# A nanobody against Immunity protein 51

Target, Immunity protein 51 from Actinomycetes: MAHSQILDIASEHSLTFYCGDLPADPAVVAAQHEPNGYFWEGVATFVAPEIADRLDLDSEAGMFSASGSKTDCQALQAVLEPLIGSSEAISGVITRANEAGFEFDD

Starting nanobody, numbered sequentially like the target: QVQLQESGGGLVQAGGSLRLSCAASGSISSNNTMGWYRQAPGKEREFVAAITPVGIEAYADSVKGRFTISRDNAKNTVYLQMNSLKPEDTAVYYCAVLVDASTGDDYWGQGTQVTVSS

Co-folded model of the target and the binder:
Amino acid sequence: MAHSQILDIASEHSLTFYCGDLPADPAVVAAQHEPNGYFWEGVATFVAPEIADRLDLDSEAGMFSASGSKTDCQALQAVLEPLIGSSEAISGVITRANEAGFEFDD
Amino acid sequence: QVQLQESGGGLVQAGGSLRLSCAASGSISSNNTMGWYRQAPGKEREFVAAITPVGIEAYADSVKGRFTISRDNAKNTVYLQMNSLKPEDTAVYYCAVLVDASTGDDYWGQGTQVTVSS
């Protein structure tokens, strides 16, 4: 089940999802992070820096938002959806990020 | 400079399988996201699958469960195993290596045709 959507406004696309009731949230909280839009911007930047760098990340506490080309939005969606939907998957990413010294801005 | 060479396309009946390969040459590292995109005639190019440096395999919903991406870092090669093919999968498949925006544009192969007959 998809938790995110891609909105098409003129020639710009936005990947969005609401935060606060995701399957990943218990693992994010257990890792002592806030499962808000800023956390997920950090996830995107860590796991797919090339794609994240090309998108305009404009999230808020209650919503992740990234805008840009259709194919970049599609690719980031495909990267993030398995993480949003799985406590096990996001726990693995957080562990790798900690080992790499990556700091989330949540 | 990076050059990408796709192979493995062809004609297959619905329900069949194909394995695409994309070999990258030149100055590329295992730290780049590599992936597959496709474009059918008269349609926009769309994302199919990618594998990131941290090992996340990402799939478009339309191919999830049927396609598997994998990577051989020693050969700088990415593969797309396509099973349970449908006529809707008919397209030119392009390999891509994504680069940091400050470095320049992504690298793209010339494409390989996949045709799925009903």

Nothing here was measured: all structures and effects on binding are computed predictions.

## Binder position 58 and the CDR3 loop

Step 1 was Ala58Ser in the binder's CDR2, where alanine rested against target Ala78 and Val79. The mutation probably impairs binding severely. The variant could not be placed reliably, perhaps because a hydroxyl is costly to bury against such a nonpolar patch. The starting design remained the running best.

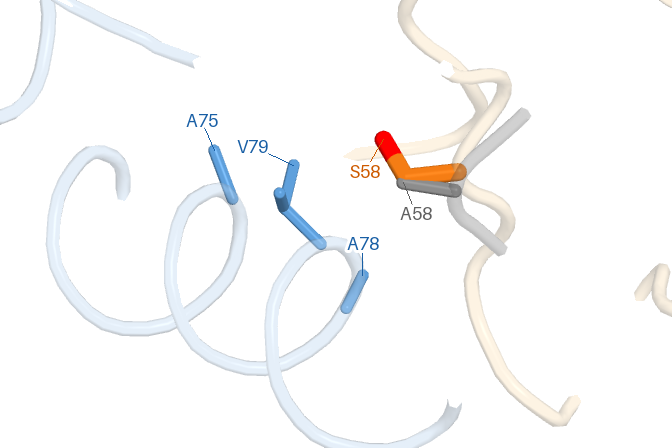
Ala58Ser near target Ala75, Ala78 and Val79, with the old side chain gray, the new one orange and target residues blue. Each close-up shows one of several predicted models, with close polar atoms joined by dashes; some don't hold up in repeat predictions, and the text doesn't count them.

Step 2, Leu98Pro, replaced a CDR3 leucine lying against target Glu50 and Ile51. Predicted binding fell far below the running best. No dependable pose emerged; proline has less reach and no backbone NH, so it may have spoiled both packing and loop shape.

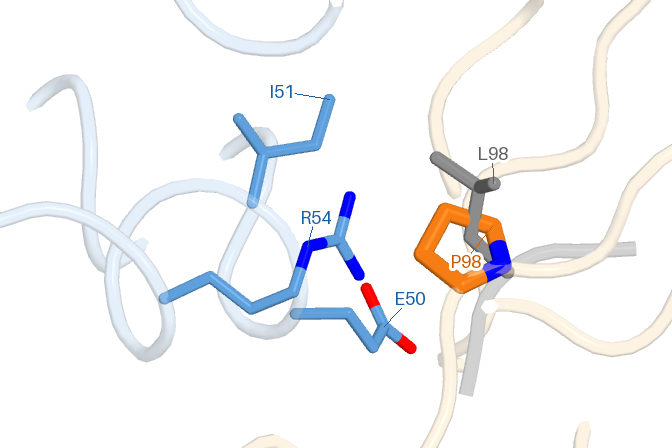
Leu98Pro with target Glu50, Ile51 and Arg54.

Step 3, Asp106Thr, changed the CDR3 residue that formed a salt bridge with target Arg54. Its modelled effect was to reduce binding sharply. The pose became uncertain, plausibly because neutral threonine cannot balance the arginine's charge.

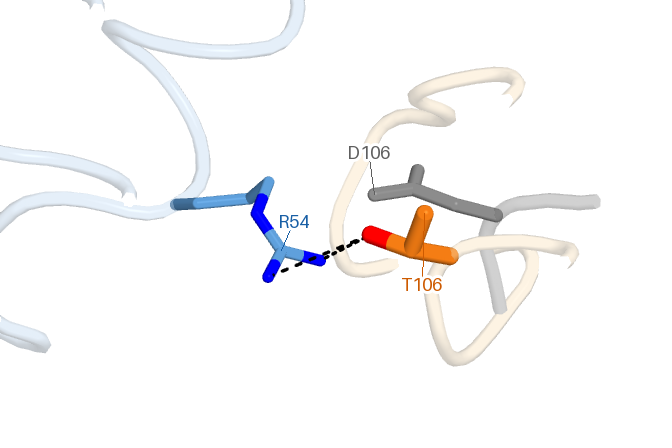
Asp106Thr with target Arg54.

Step 4 combined Leu98Tyr + Asp100Val. The leucine had contacted target Glu50 and Ile51, while the aspartate sat near the like charge of target Asp53. The pair probably weakens binding greatly. Tyr98 met target Ile51 and Ala75, Val100 only grazed Glu50 and Asp53, and binder Asp106 lost its salt bridge. The bulky ring may have displaced the loop, though neither mutation was tested alone.

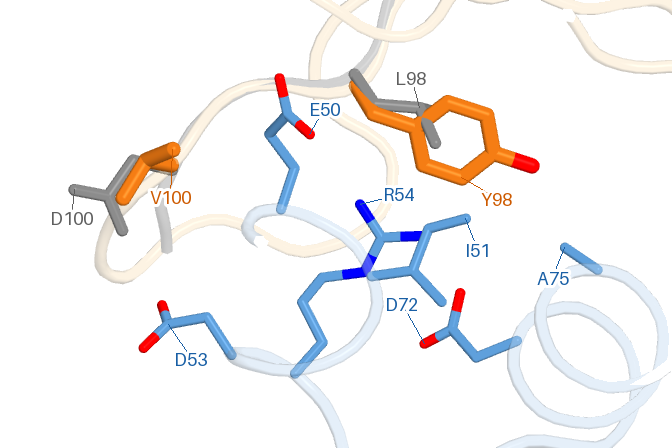
Leu98Tyr + Asp100Val with target Glu50, Ile51, Asp53, Arg54, Asp72 and Ala75.

Step 5, Val99His, altered a CDR3 residue that merely brushed target Glu50 and Arg54. Computed binding dropped steeply against the running best. There was no trustworthy pose, and valine's slight contacts do not explain why. The polar ring may have disturbed the loop itself.

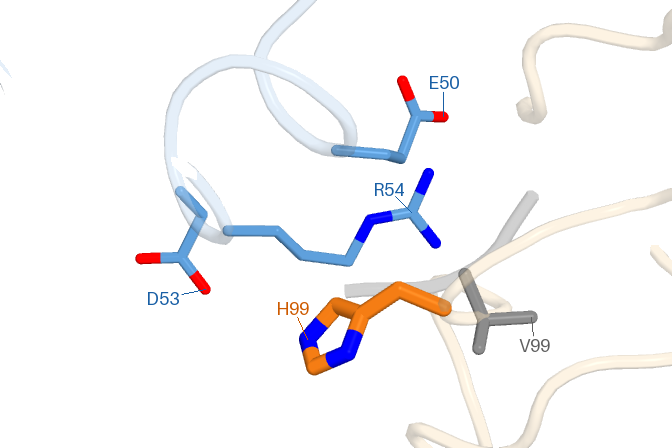
Val99His, laid onto the earlier design's pose, with target Glu50, Asp53 and Arg54.

Step 6, Asp106Gln, returned to the binder's salt bridge with target Arg54. The variant was predicted to bind much less well. Glutamine lay against Arg54 and hydrogen-bonded to target Asp72, evidently without making up for the lost ion pair. With both neutral replacements faring badly, the negative charge appeared to be what mattered.

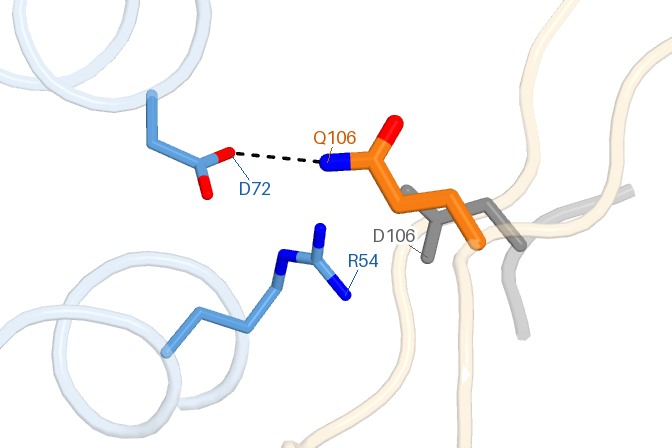
Asp106Gln with target Arg54 and Asp72.

## CDR2 beside target Val47

Step 7 was Val54Tyr. This binder valine nestled against target Phe46 and Val47, and its backbone hydrogen-bonded to target Arg96. Tyrosine probably does serious harm to binding. The complex could not be modelled with confidence, which suggests that the site had no room for a large ring.

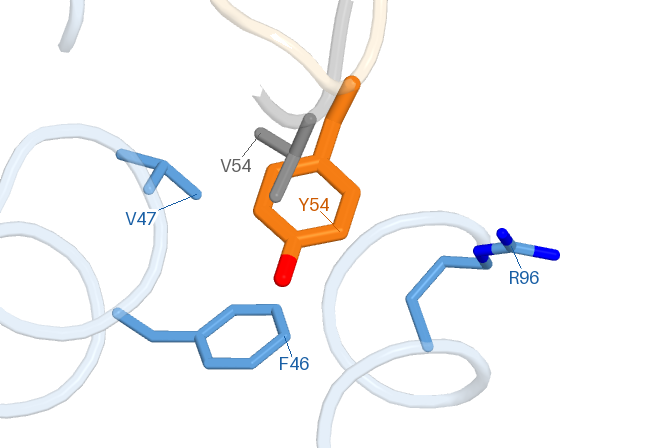
Val54Tyr with target Phe46, Val47 and Arg96.

Step 8, Pro53Lys, changed the adjacent binder residue, which only skimmed target Val47 and Glu50. Predicted binding went far down, and the starting design was still the running best. No convincing pose was found. Lysine might seem a natural partner for Glu50, but proline's rigidity may have been needed to shape CDR2.

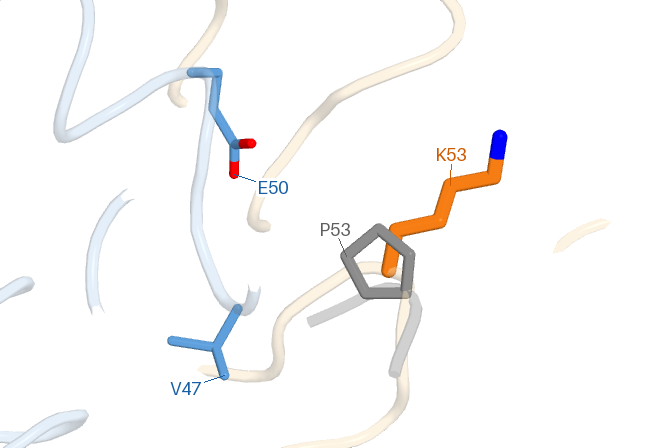
Pro53Lys with target Val47 and Glu50.

## The CDR3 tip and the CDR2 flank

Step 9, Asp100Thr, replaced the binder carboxylate lying close to target Asp53. Its computed effect was to improve binding, and the variant became the running best. Threonine settled against target Glu50, and relief of charge repulsion is the likely reason for the gain. Valine had also removed that charge in step 4, but the accompanying Leu98Tyr may have masked any benefit.

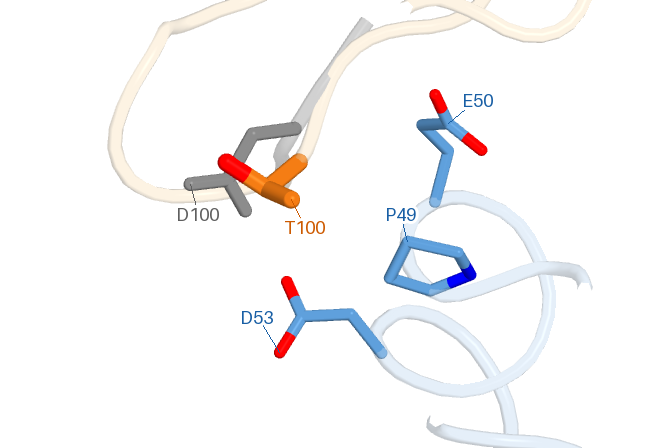
Asp100Thr with target Pro49, Glu50 and Asp53.

Step 10 added Ile56Leu + Ala101Arg. The isoleucine had contacted target Val47, Val79 and Leu83, and the alanine's backbone hydrogen-bonded to target Asp53. Together they probably improve binding, and both were carried into the new running best.

Leu56 kept Val47 and Leu83, while Arg101 kept the backbone bond and lay along target Arg54. Elsewhere, binder Thr52 gained a hydrogen bond to the backbone of target Val47, binder Pro53 reached target Pro49, and Thr100 met target Asp53. The binder seemed to sit more snugly, and a positive charge may suit this acidic stretch, but neither mutation can be credited alone.

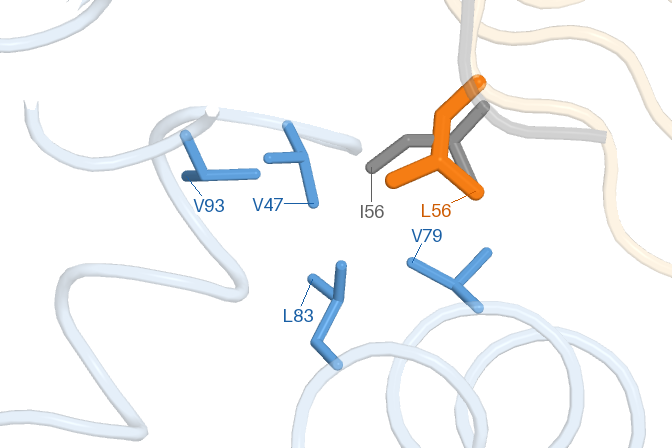
Ile56Leu with target Val47, Val79, Leu83 and Val93.

## The loops around target Val47, Glu50 and Arg54

Step 11 paired Asn32His + Val99Leu. The CDR1 asparagine grazed target Glu50, and the valine's backbone by now hydrogen-bonded to target Arg54. Modelled binding was about level with the running best, and the pair was not kept. Both contacts persisted, although binder Arg101 drew away from Arg54. Neither depended much on the side chain, which may explain the tolerance.

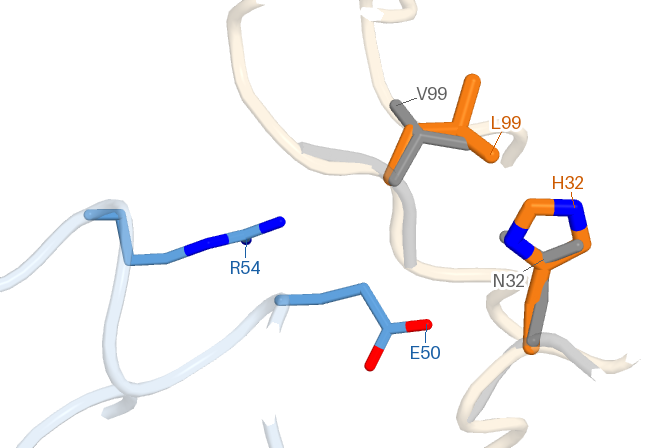
Asn32His + Val99Leu with target Glu50 and Arg54.

Step 12 was Val54Ser + Tyr59Phe in CDR2. The valine sat against target Phe46 and Val47, while the tyrosine only brushed target Ala78. The predicted effect was a large loss of binding. Phe59 behaved much like tyrosine, but Ser54 left the hydrophobic patch and just reached target Arg96. Binder Thr52 and Leu56 lost target Val47, and binder Pro53 lost target Pro49, although Arg101 gained contact with target Asp53. Serine is the likelier cause, though it was not isolated.

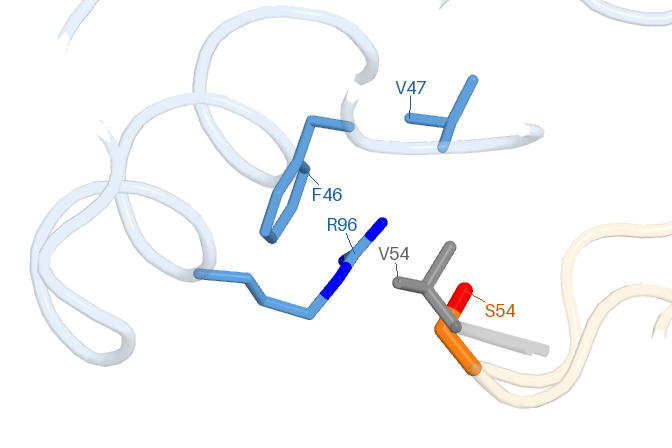
Val54Ser with target Phe46, Val47 and Arg96.

Step 13, Leu98Ile, swapped the binder leucine against target Glu50 and Ile51 for its isomer. This probably impairs binding. Isoleucine kept Glu50 but traded Ile51 for target Arg54, so branching nearer the backbone seems to have cost a useful hydrophobic contact.

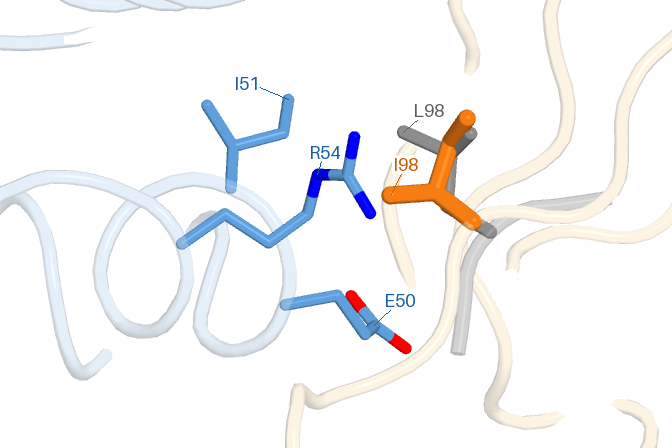
Leu98Ile with target Glu50, Ile51 and Arg54.

Step 14 tested Val99Leu alone, at the binder residue whose backbone bonded to target Arg54. Computed binding stayed about flat, so valine was retained. The bond survived, and Arg101 again lost its contact with Arg54 at no evident cost. The position apparently accepted another aliphatic residue, whereas histidine had fared badly in the starting design.

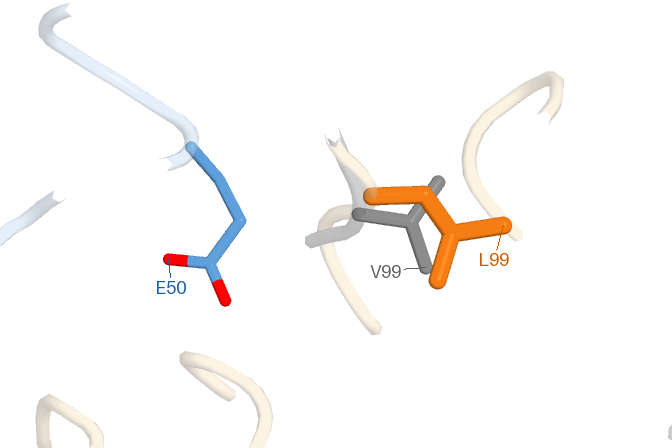
Val99Leu with target Glu50.

Step 15, Thr33Asn, changed a CDR1 residue that hydrogen-bonded to target Glu50 through both backbone and side chain. Its modelled effect was to reduce binding. Asparagine touched target Glu50 and Ile51 without those bonds, the likeliest reason for the decline. Binder Leu98 also lost Ile51, and framework Glu44 lost its salt bridge with target Lys70. Binder Pro53 gained contact with Glu50, and Arg101 shifted from target Arg54 to Asp53.

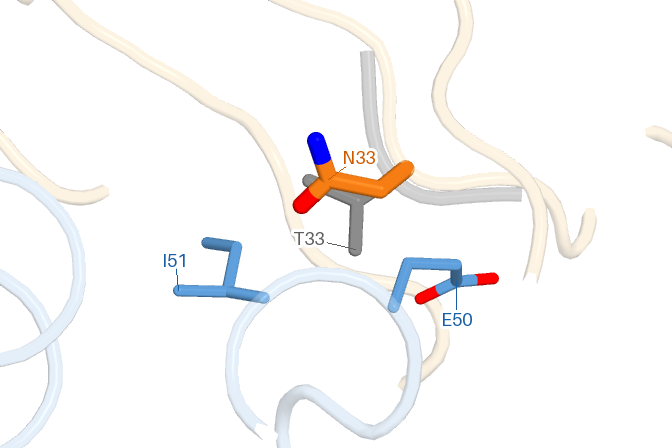
Thr33Asn with target Glu50 and Ile51.

Step 16 isolated Asn32His, where the binder lightly touched target Glu50. It probably makes no real difference to binding, and it was not kept. Histidine made the same glancing contact, as expected at the rim of an interface.

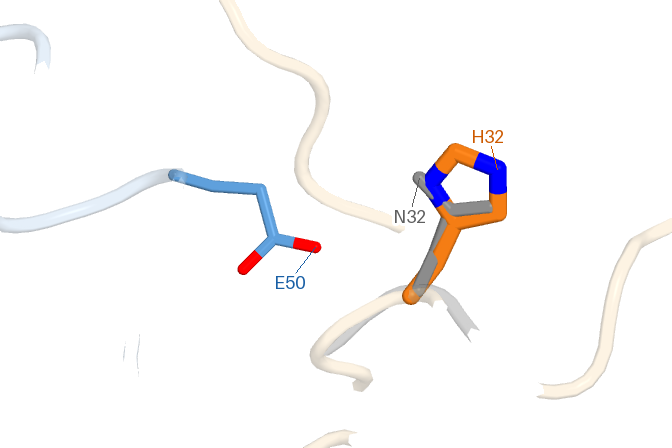
Asn32His with target Glu50.

Step 17, Thr52Leu, removed the binder hydroxyl at the position that hydrogen-bonded to the backbone of target Val47. Predicted binding roughly matched the running best, which stood. Leucine leaned on target Val47 and Val79, apparently exchanging a polar bond for comparable hydrophobic contact. Arg101 gained contact with target Asp53, while binder Pro53 left target Pro49. The salt bridge from Glu44 to target Lys70 also vanished, suggesting that it was dispensable.

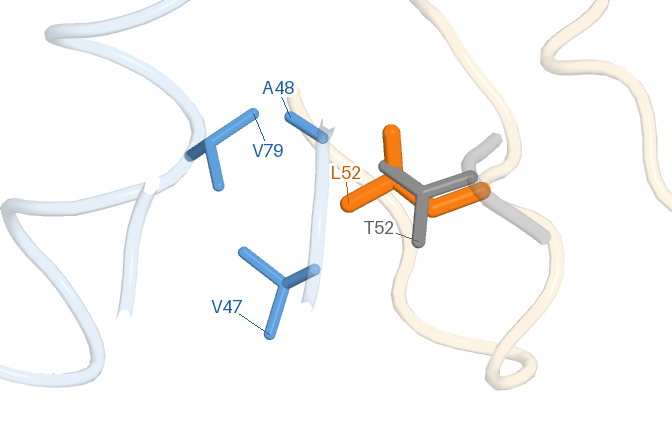
Thr52Leu with target Val47, Ala48 and Val79.

Step 18, Arg101Lys, changed the binder residue that lay along target Arg54 and bonded through its backbone to target Asp53. It did essentially nothing to computed binding, and arginine stayed. Lysine kept that bond, added another to the backbone of Asp53, and rested there instead of on Arg54. Either long, positive side chain seemed to serve.

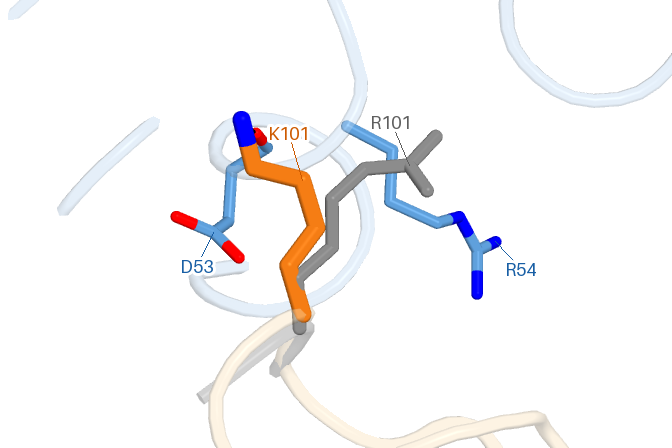
Arg101Lys with target Asp53 and Arg54.

## What the target wants from a binder

The best design overall came from step 10 and carried Ile56Leu + Asp100Thr + Ala101Arg. Its interface was modelled confidently, and it was predicted to bind far better than the start.

Final sequence: QVQLQESGGGLVQAGGSLRLSCAASGSISSNNTMGWYRQAPGKEREFVAAITPVGLEAYADSVKGRFTISRDNAKNTVYLQMNSLKPEDTAVYYCAVLVTRSTGDDYWGQGTQVTVSS

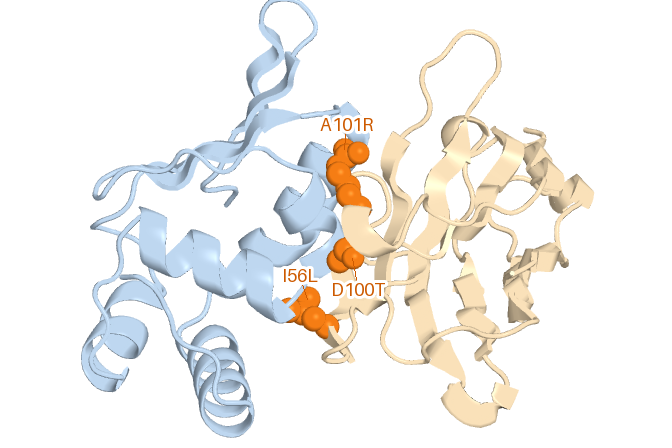
The final complex, with the target pale blue, the binder pale orange and side chains that differ from the start as orange spheres.

Against the hydrophobic surface of target Phe46, Val47, Ala78, Val79 and Leu83, the predictions favor closely fitting nonpolar side chains: binder Val54, Leu56 and Ala58, with Pro53 probably holding the loop in shape. Binder framework residues Tyr37 and Phe47 also contacted the target, around Thr71 and Gln74, but were never varied.

Along target Glu50 to Arg54, the predictions favor binder Thr33 for hydrogen bonding to Glu50, Leu98 for reaching Ile51, and a negative charge at 106 to pair with Arg54. Near target Asp53, they favor neutral threonine at binder position 100, with arginine or lysine at 101.

There was some latitude in the binder, which accepted histidine at 32, leucine at 52 and leucine at 99. The predictions argue against an acid beside target Asp53, a neutral residue at binder position 106, serine at 58 and probably at 54, and rings at 54 or 99. They also disfavor replacing Leu98, even with isoleucine.